The starting design was a nanobody modelled against a bacterial OsmC family protein. Both chains are numbered sequentially, so nanobody positions follow no antibody numbering scheme.

Target sequence: MHQIVVKYEGDLRTRARHLQSGNEIVTDAPIDNHGKGEAFSPTDLASAALASCILTIMGIVGERGGMELKGTRAEVTKDMSPNPRRISSIHVKIYFKIKSR

Starting nanobody: EVQLAESGGGLVEPGGSLRLSCAASGRNSTILIMGWGRQAPGKQRELVATINTDGRALYVDSVKGRFTISRDNAKNTVYLQMNSLKPEDTAVYYCNAIYVGSGLSPSDSWGQGTQVTVSS

Predicted complex (target, then binder):
Amino acid sequence: MHQIVVKYEGDLRTRARHLQSGNEIVTDAPIDNHGKGEAFSPTDLASAALASCILTIMGIVGERGGMELKGTRAEVTKDMSPNPRRISSIHVKIYFKIKSR
Amino acid sequence: EVQLAESGGGLVEPGGSLRLSCAASGRNSTILIMGWGRQAPGKQRELVATINTDGRALYVDSVKGRFTISRDNAKNTVYLQMNSLKPEDTAVYYCNAIYVGSGLSPSDSWGQGTQVTVSS
């Protein structure tokens, strides 16, 4: 039983549907790979998913431990390597929300 | 995959100080967040402090100003300096890490704990 269906819609765009919720994600190839850069690229989406997973685990640990972590953000940078074109590294920086003093 | 080893617990009088250490090990893992939790008898484990890789820290109100978390990224070690200790701080203290393991697998880990007892 499928959890997600992804369709190629042409023009280097895809549409992924999460079947249980009906939510969708659209990707577009990046400008440096023949796309228009008008949505997450597939590799940007992969990089964002890693950061989302980290923040979700942090949230679970925080809720169970009684620490308020709402407002924490992550800045994500991917590095691409050629031959073949691939993600070589994903850099994730975590910023806790600063409370005055 | 990440293994955590706490040390530095003990018996101390009220107003005293202790410094806890936690060494993290594990191949092919990148540790992003480290922290300390504690569990007193009959209570749920609570987080007391957490720290990211660039040294920014958060504390719960009950320890703010008394406890200081720090980390040494070269040694993959996190520390908890505990000052002005109170009997209410008596608990088993656990080290925590949030990390990315092999295969880009995010996870968390807790150590076995070190006992801190504050009594006259």
């Amino acid at each position: 039983m499928h959890q997600i269906v992804v369709k190629y819609e042409g023009d280097l765009r895809t549409r992924a549907r999460h079947l249980q919720s009906g939510n969708e994600i659209v990707t577009d190839a990046p400008i440096d790979n023949h796309g228009k850069g008008e949505a997450f690229s597939p590799t940007d989406l992969a990089s964002a998913a890693l950061a989302s997973c980290i923040l979700t685990i942090m949230g679970i640990v925080g809720e169970r431990g009684g620490m308020e972590l709402k407002g924490t953000r992550a800045e994500v940078t991917k590095d691409m390597s050629p031959n073949p074109r691939r993600i070589s590294s994903i850099h994730v920086k975590i910023y806790f929300k600063i409370k005055s003093r | 995959e990440v293994q955590l080893a706490e040390s530095g617990g003990g018996l101390v009088e009220p107003g005293g100080s202790l410094r806890l250490s936690c060494a993290a090990s594990g191949r092919n893992s990148t540790i992003l967040i480290m922290g300390w939790g504690r569990q007193a008898p009959g209570k749920q484990r609570e987080l007391v402090a957490t720290i990211n890789t660039d040294g920014r820290a958060l504390y719960v109100d009950s320890v703010k100003g008394r406890f200081t978390i720090s980390r040494d990224n070269a040694k993959n070690t996190v520390y908890l300096q505990m000052n002005s200790l109170k009997p209410e701080d008596t608990a088993v203290y656990y080290c925590n890490a949030i990390y990315v393991g092999s295969g880009l697998s995010p996870s968390d880990s807790w150590g076995q704990g070190t006992q801190v007892t504050v009594s006259s």

The nanobody sat across a largely hydrophobic surface. Its CDR3 residues I98, V100, P106 and D108 lined the target helix spanning L50 to V61. In CDR1, L32 met target I54, while I33 bridged target M58, I94 and F96. CDR2 gathered around target F96, with N52 hydrogen bonding to the backbone of target I94, and framework L47 formed a backbone hydrogen bond with target G65.

All structures and outcomes here were computed, and none was measured in an assay. Each step mutated the working design, meaning the best so far, and was compared with it. Mutations always refer to the nanobody.

The first step, Y59K/P106M/S107D, was expected to reduce affinity sharply. P106 had rested against target L50, C53 and I54, while the other two residues were peripheral. The variant could not be placed reliably, leaving the cause unclear.

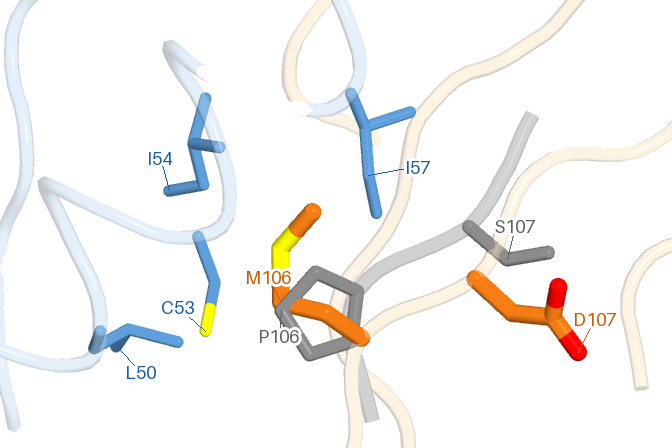
P106M and S107D near target L50, C53, I54 and I57, with old side chains in gray, new ones in orange and target residues in blue. In every panel, a dashed line is a polar contact in that particular model; some don't hold up in repeat predictions, and the text doesn't count them.

With N52I/V100L, predicted affinity also fell steeply, and no dependable pose emerged. Isoleucine cannot make the side-chain hydrogen bond of N52, and leucine reshaped a residue that had fitted against target L50 and I54. Either could have mattered.

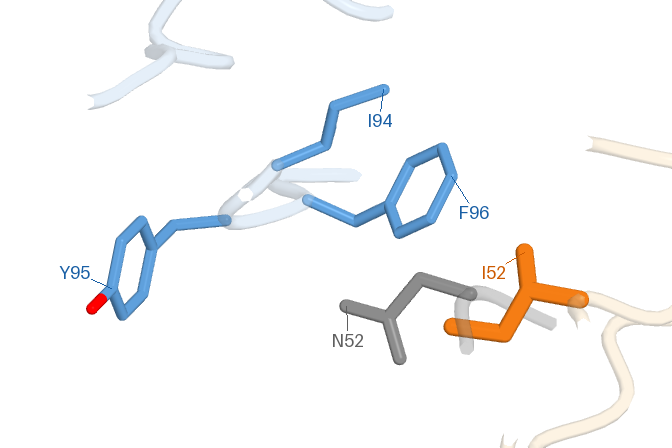
N52I beside target I94, Y95 and F96.

P106A outperformed the starting design in silico. Alanine kept the CDR3 contacts with target C53 and I54 but gave up L50. A smaller, less constrained residue may have let the loop settle better against the helix. This became the working design.

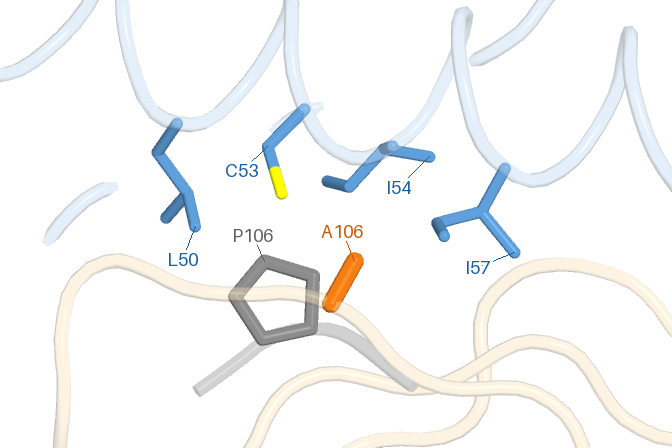
P106A with target L50, C53, I54 and I57.

I33K/I51V/N96S brought a large drop in predicted affinity, with no trustworthy placement. I51 and N96 had only grazed the target, whereas I33 had nestled among target M58, I94 and F96. A charge in that greasy pocket was a plausible culprit.

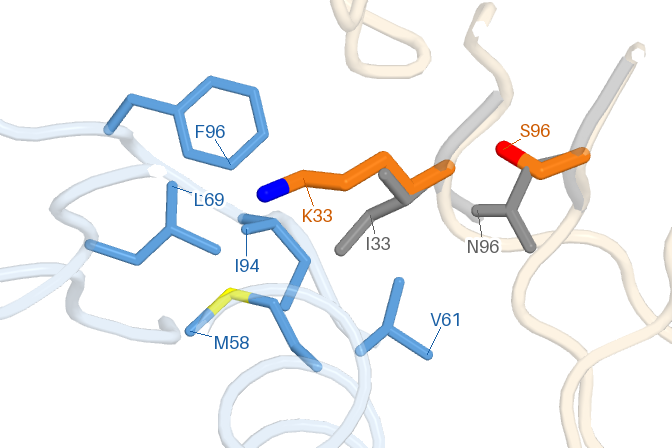
I33K and N96S, laid onto the earlier design's pose, with target M58, V61, L69, I94 and F96.

I51V alone left predicted affinity essentially unchanged. Both side chains only brushed target F96, so the lost methyl group seemed dispensable, and suspicion for the preceding drop shifted toward its partner mutations. Valine was not kept.

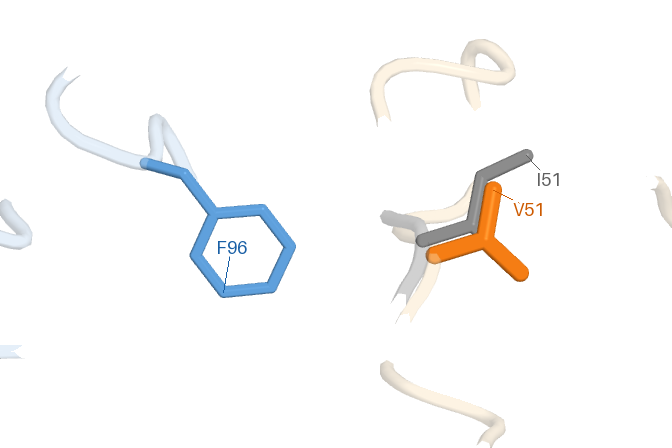
I51V near target F96.

G103P underperformed badly in silico. This CDR3 glycine had no consistent contact with the target, yet its replacement left the pose uncertain. Proline restricts the backbone and may have prevented a loop shape that glycine allowed.

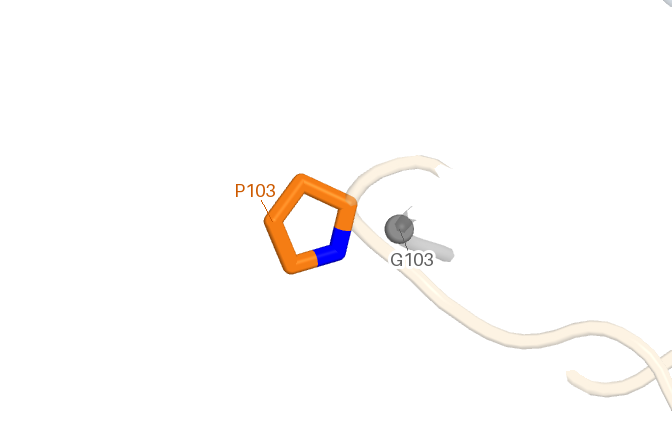
G103P, with no target residue close enough to draw.

L32K/D54F was expected to enhance affinity. Lysine preserved the contact with target I54, presumably through its aliphatic stem. In CDR2, F54 lay against target K93 and Y95, which aspartate had hardly reached, and nanobody L58 gained contact with target M67. Aromatic packing on the strand could explain the gain, although neither mutation was tried alone. Both were carried forward.

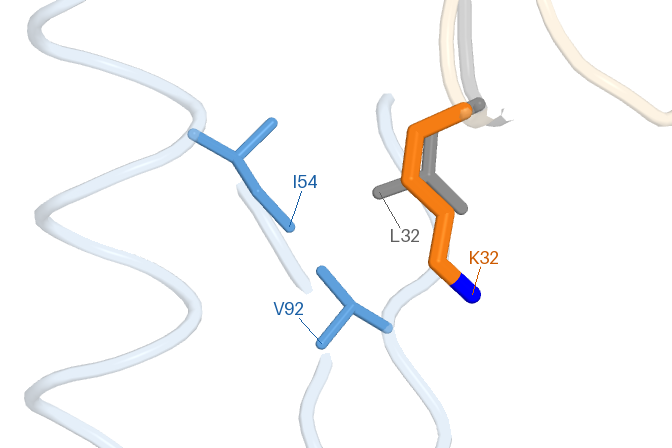
L32K with target I54 and V92.

Predicted affinity fell heavily with F54D/V100I. Restoring aspartate left only a faint contact with target Y95, while I100 met target L50 and I54 as valine had. This was consistent with a useful role for the ring, though the bulkier isoleucine may also have contributed.

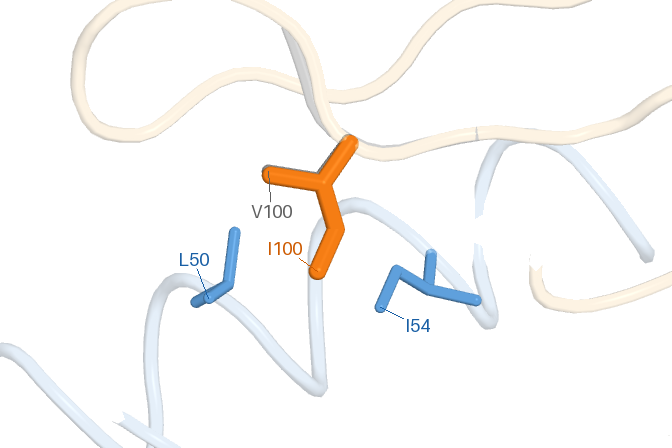
V100I against target L50 and I54.

For T50I/L58I/S102T, predicted affinity rose. I50 retained threonine's contacts with target M67 and F96 and added L69, plausibly because a hydrocarbon suited this patch better than a hydroxyl. I58 kept leucine's partners, T102 made no lasting contact, and nanobody N52 picked up packing against target F96. All three mutations entered the working design, their individual shares unresolved.

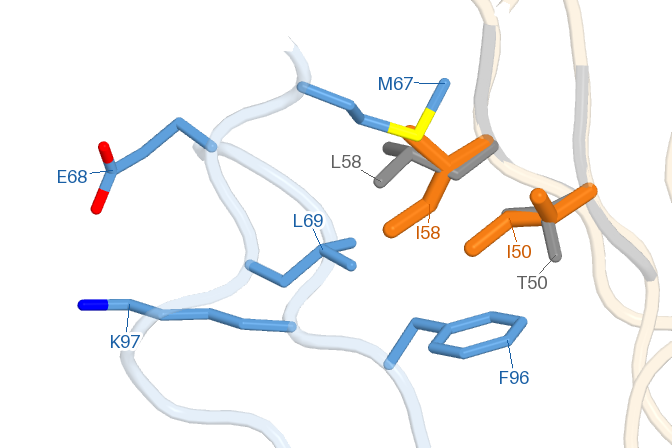
L58I and T50I with target M67, E68, L69, F96 and K97.

I98W was expected to reduce affinity greatly. Isoleucine had fitted against target I57, M58 and V61, and tryptophan lost I57. Nanobody D108 also lost target V61, and nanobody K64 came near the like-charged target K99. The large ring probably shifted the fit along the helix.

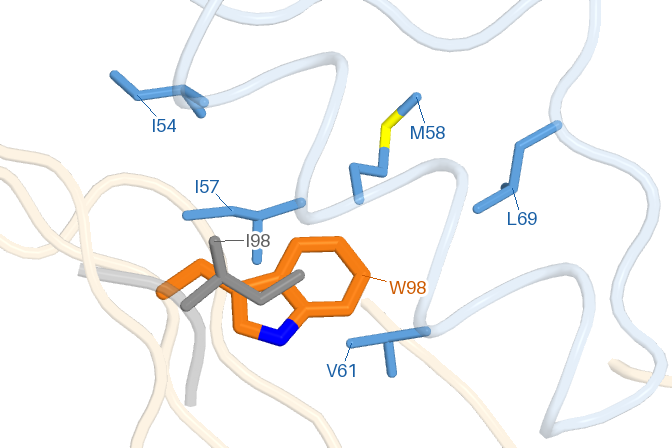
I98W among target I54, I57, M58, V61 and L69.

N52V underperformed the working design in silico. Valine touched target I94 and F96 but could not hydrogen bond to the I94 backbone, and nanobody F54 slipped off target Y95. This single mutation suggested that nonpolar contact could not replace the polar anchor.

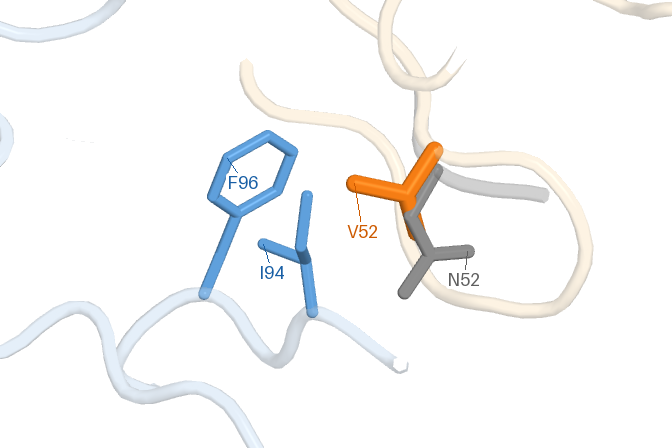
N52V beside target I94 and F96.

S105G made no appreciable difference to predicted affinity. Serine and glycine alike skimmed target L50 and C53, implying that the hydroxyl contributed little. The working design kept serine.

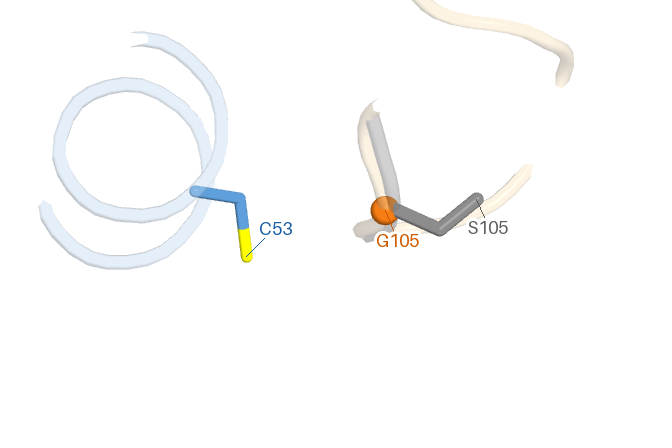
S105G near target C53.

I33F/I51H/R56N lowered predicted affinity by a wide margin. F33 retained target M58, I94 and F96, H51 stayed peripheral, and N56 even gained a hydrogen bond to the target F96 backbone. Nanobody D108, however, lost target I57. Crowding by the new ring was possible, but the contacts did not explain so large a fall.

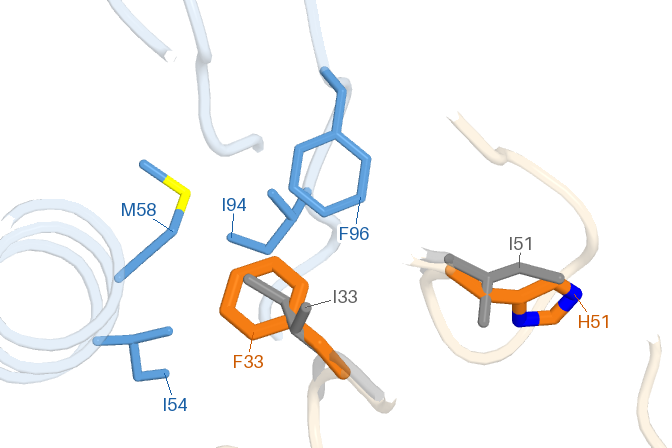
I33F and I51H with target I54, M58, I94 and F96.

K32F/N52M/L104Y fell far short in silico and yielded no convincing pose. It removed the N52 hydrogen bond and put aromatic rings where K32 had met target I54 and L104 had met target A46. These effects could not be separated.

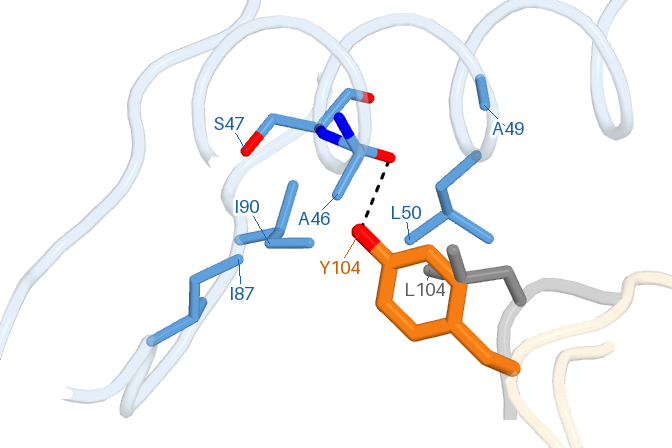
L104Y with target A46, S47, A49, L50, I87 and I90.

Predicted affinity held level with A57L. A glancing contact with target I98 gave way to one with F96, and nanobody I33 lost target I94. The extra hydrophobic bulk brought no evident benefit and was not adopted.

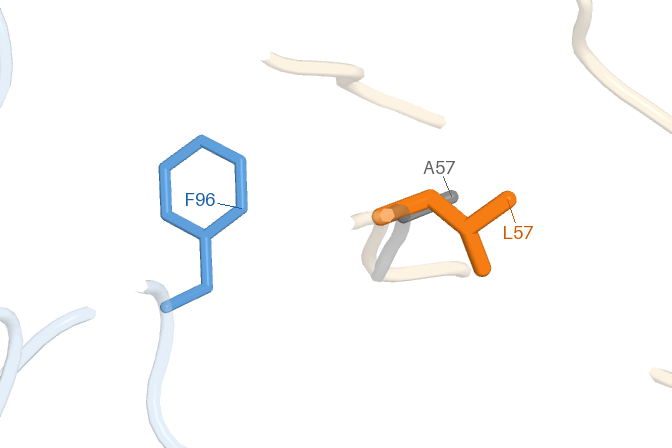
A57L near target F96.

I51L/N52L/S107F was expected to weaken binding severely, and its placement was unreliable. Positions 51 and 107 had been marginal to the interface, so losing the N52 hydrogen bond was a reasonable suspect, though the two accompanying changes were not cleared.

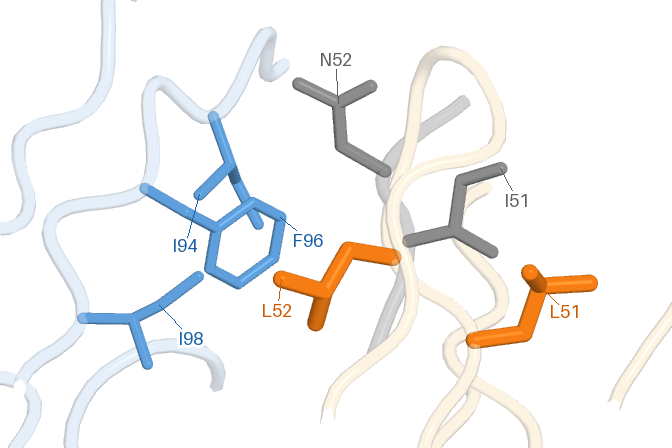
N52L and I51L with target I94, F96 and I98.

With I50Q/N52Q, predicted affinity dropped a long way. Q52 hydrogen bonded to the backbone of both target I94 and F96, but polar Q50 lost target L69. Elsewhere, nanobody F54 left target Y95, L47 gained target G62, and K64 approached target K99. Hydrogen bonding alone was apparently insufficient: the longer amide, the less hydrophobic position 50, or both may have spoiled the fit.

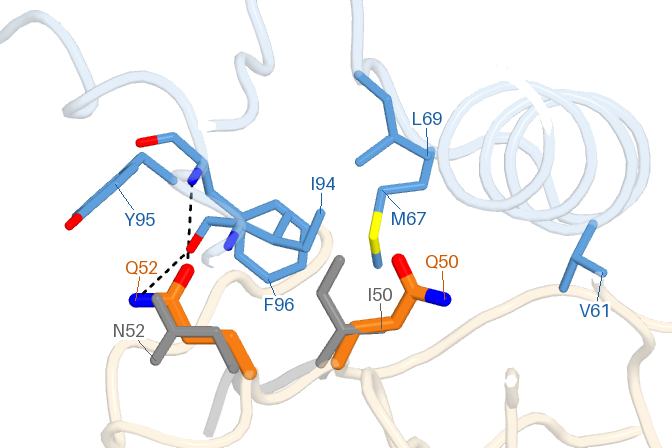
I50Q and N52Q with target V61, M67, L69, I94, Y95 and F96.

I33F/F54P/R56K substantially underperformed in silico. F33 again kept isoleucine's partners and K56 remained marginal, while proline abandoned the contact with target Y95. Losing the ring at 54 may have been costly, but I33F had also appeared in an earlier steep decline.

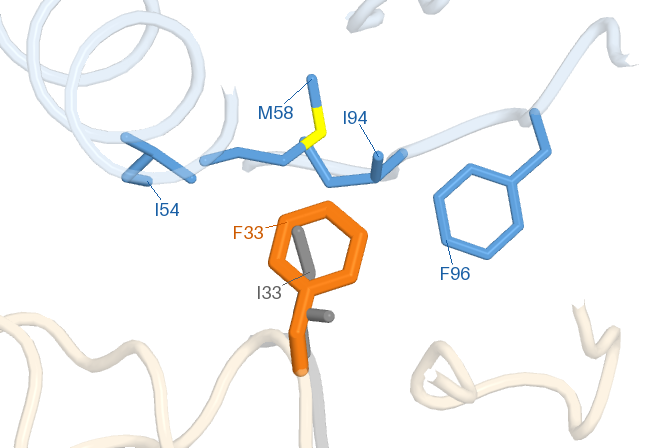
I33F with target I54, M58, I94 and F96.

I98F/S107N was expected to reduce affinity markedly. F98 still met target I57, M58 and V61, N107 only brushed target I57, and nanobody K32 gained target V92. These contacts offered no clear cause, although the tryptophan result also hinted that position 98 accommodated rings poorly.

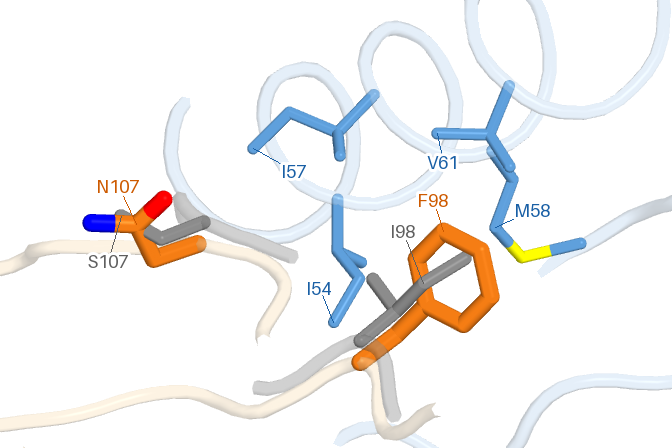
I98F and S107N with target I54, I57, M58 and V61.

The best design overall was therefore L32K/T50I/D54F/L58I/S102T/P106A. It far outperformed the start in silico, with a moderately confident predicted interface.

Final nanobody: EVQLAESGGGLVEPGGSLRLSCAASGRNSTIKIMGWGRQAPGKQRELVAIINTFGRAIYVDSVKGRFTISRDNAKNTVYLQMNSLKPEDTAVYYCNAIYVGTGLSASDSWGQGTQVTVSS

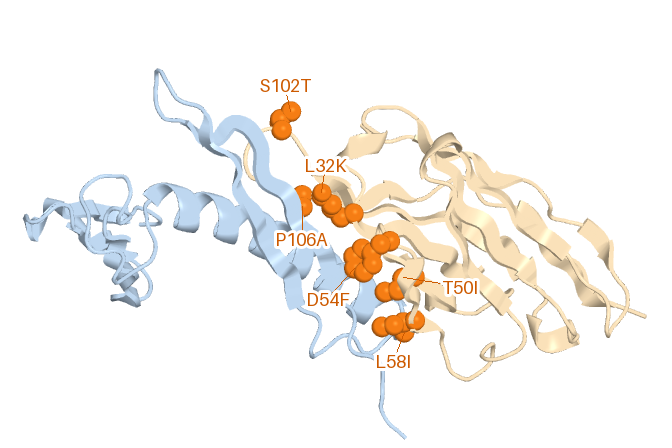
The final complex, with the target in pale blue, the nanobody in pale orange and side chains that differ from the start as orange spheres.

For this target, the predictions favored compact aliphatic side chains along the helix: nanobody I98 against target I57, M58 and V61, V100 against L50 and I54, and a small alanine at 106 beside C53. Around target F96, the preferred design had isoleucines at nanobody positions 33, 50 and 58, with I50 extending to target L69. It also paired an aromatic residue at 54 with target Y95, and retained the hydrogen bonds from N52 to the target I94 backbone and from L47 to target G65.

The predictions argued against replacing N52, placing proline at 103, or putting tryptophan at 98. Less directly, since other mutations came along, they discouraged phenylalanine at 98, a charge or ring at 33, glutamine at 50 and removal of the ring at 54. Peripheral positions 51, 57 and 105 tolerated the single changes tried, but offered no predicted gain.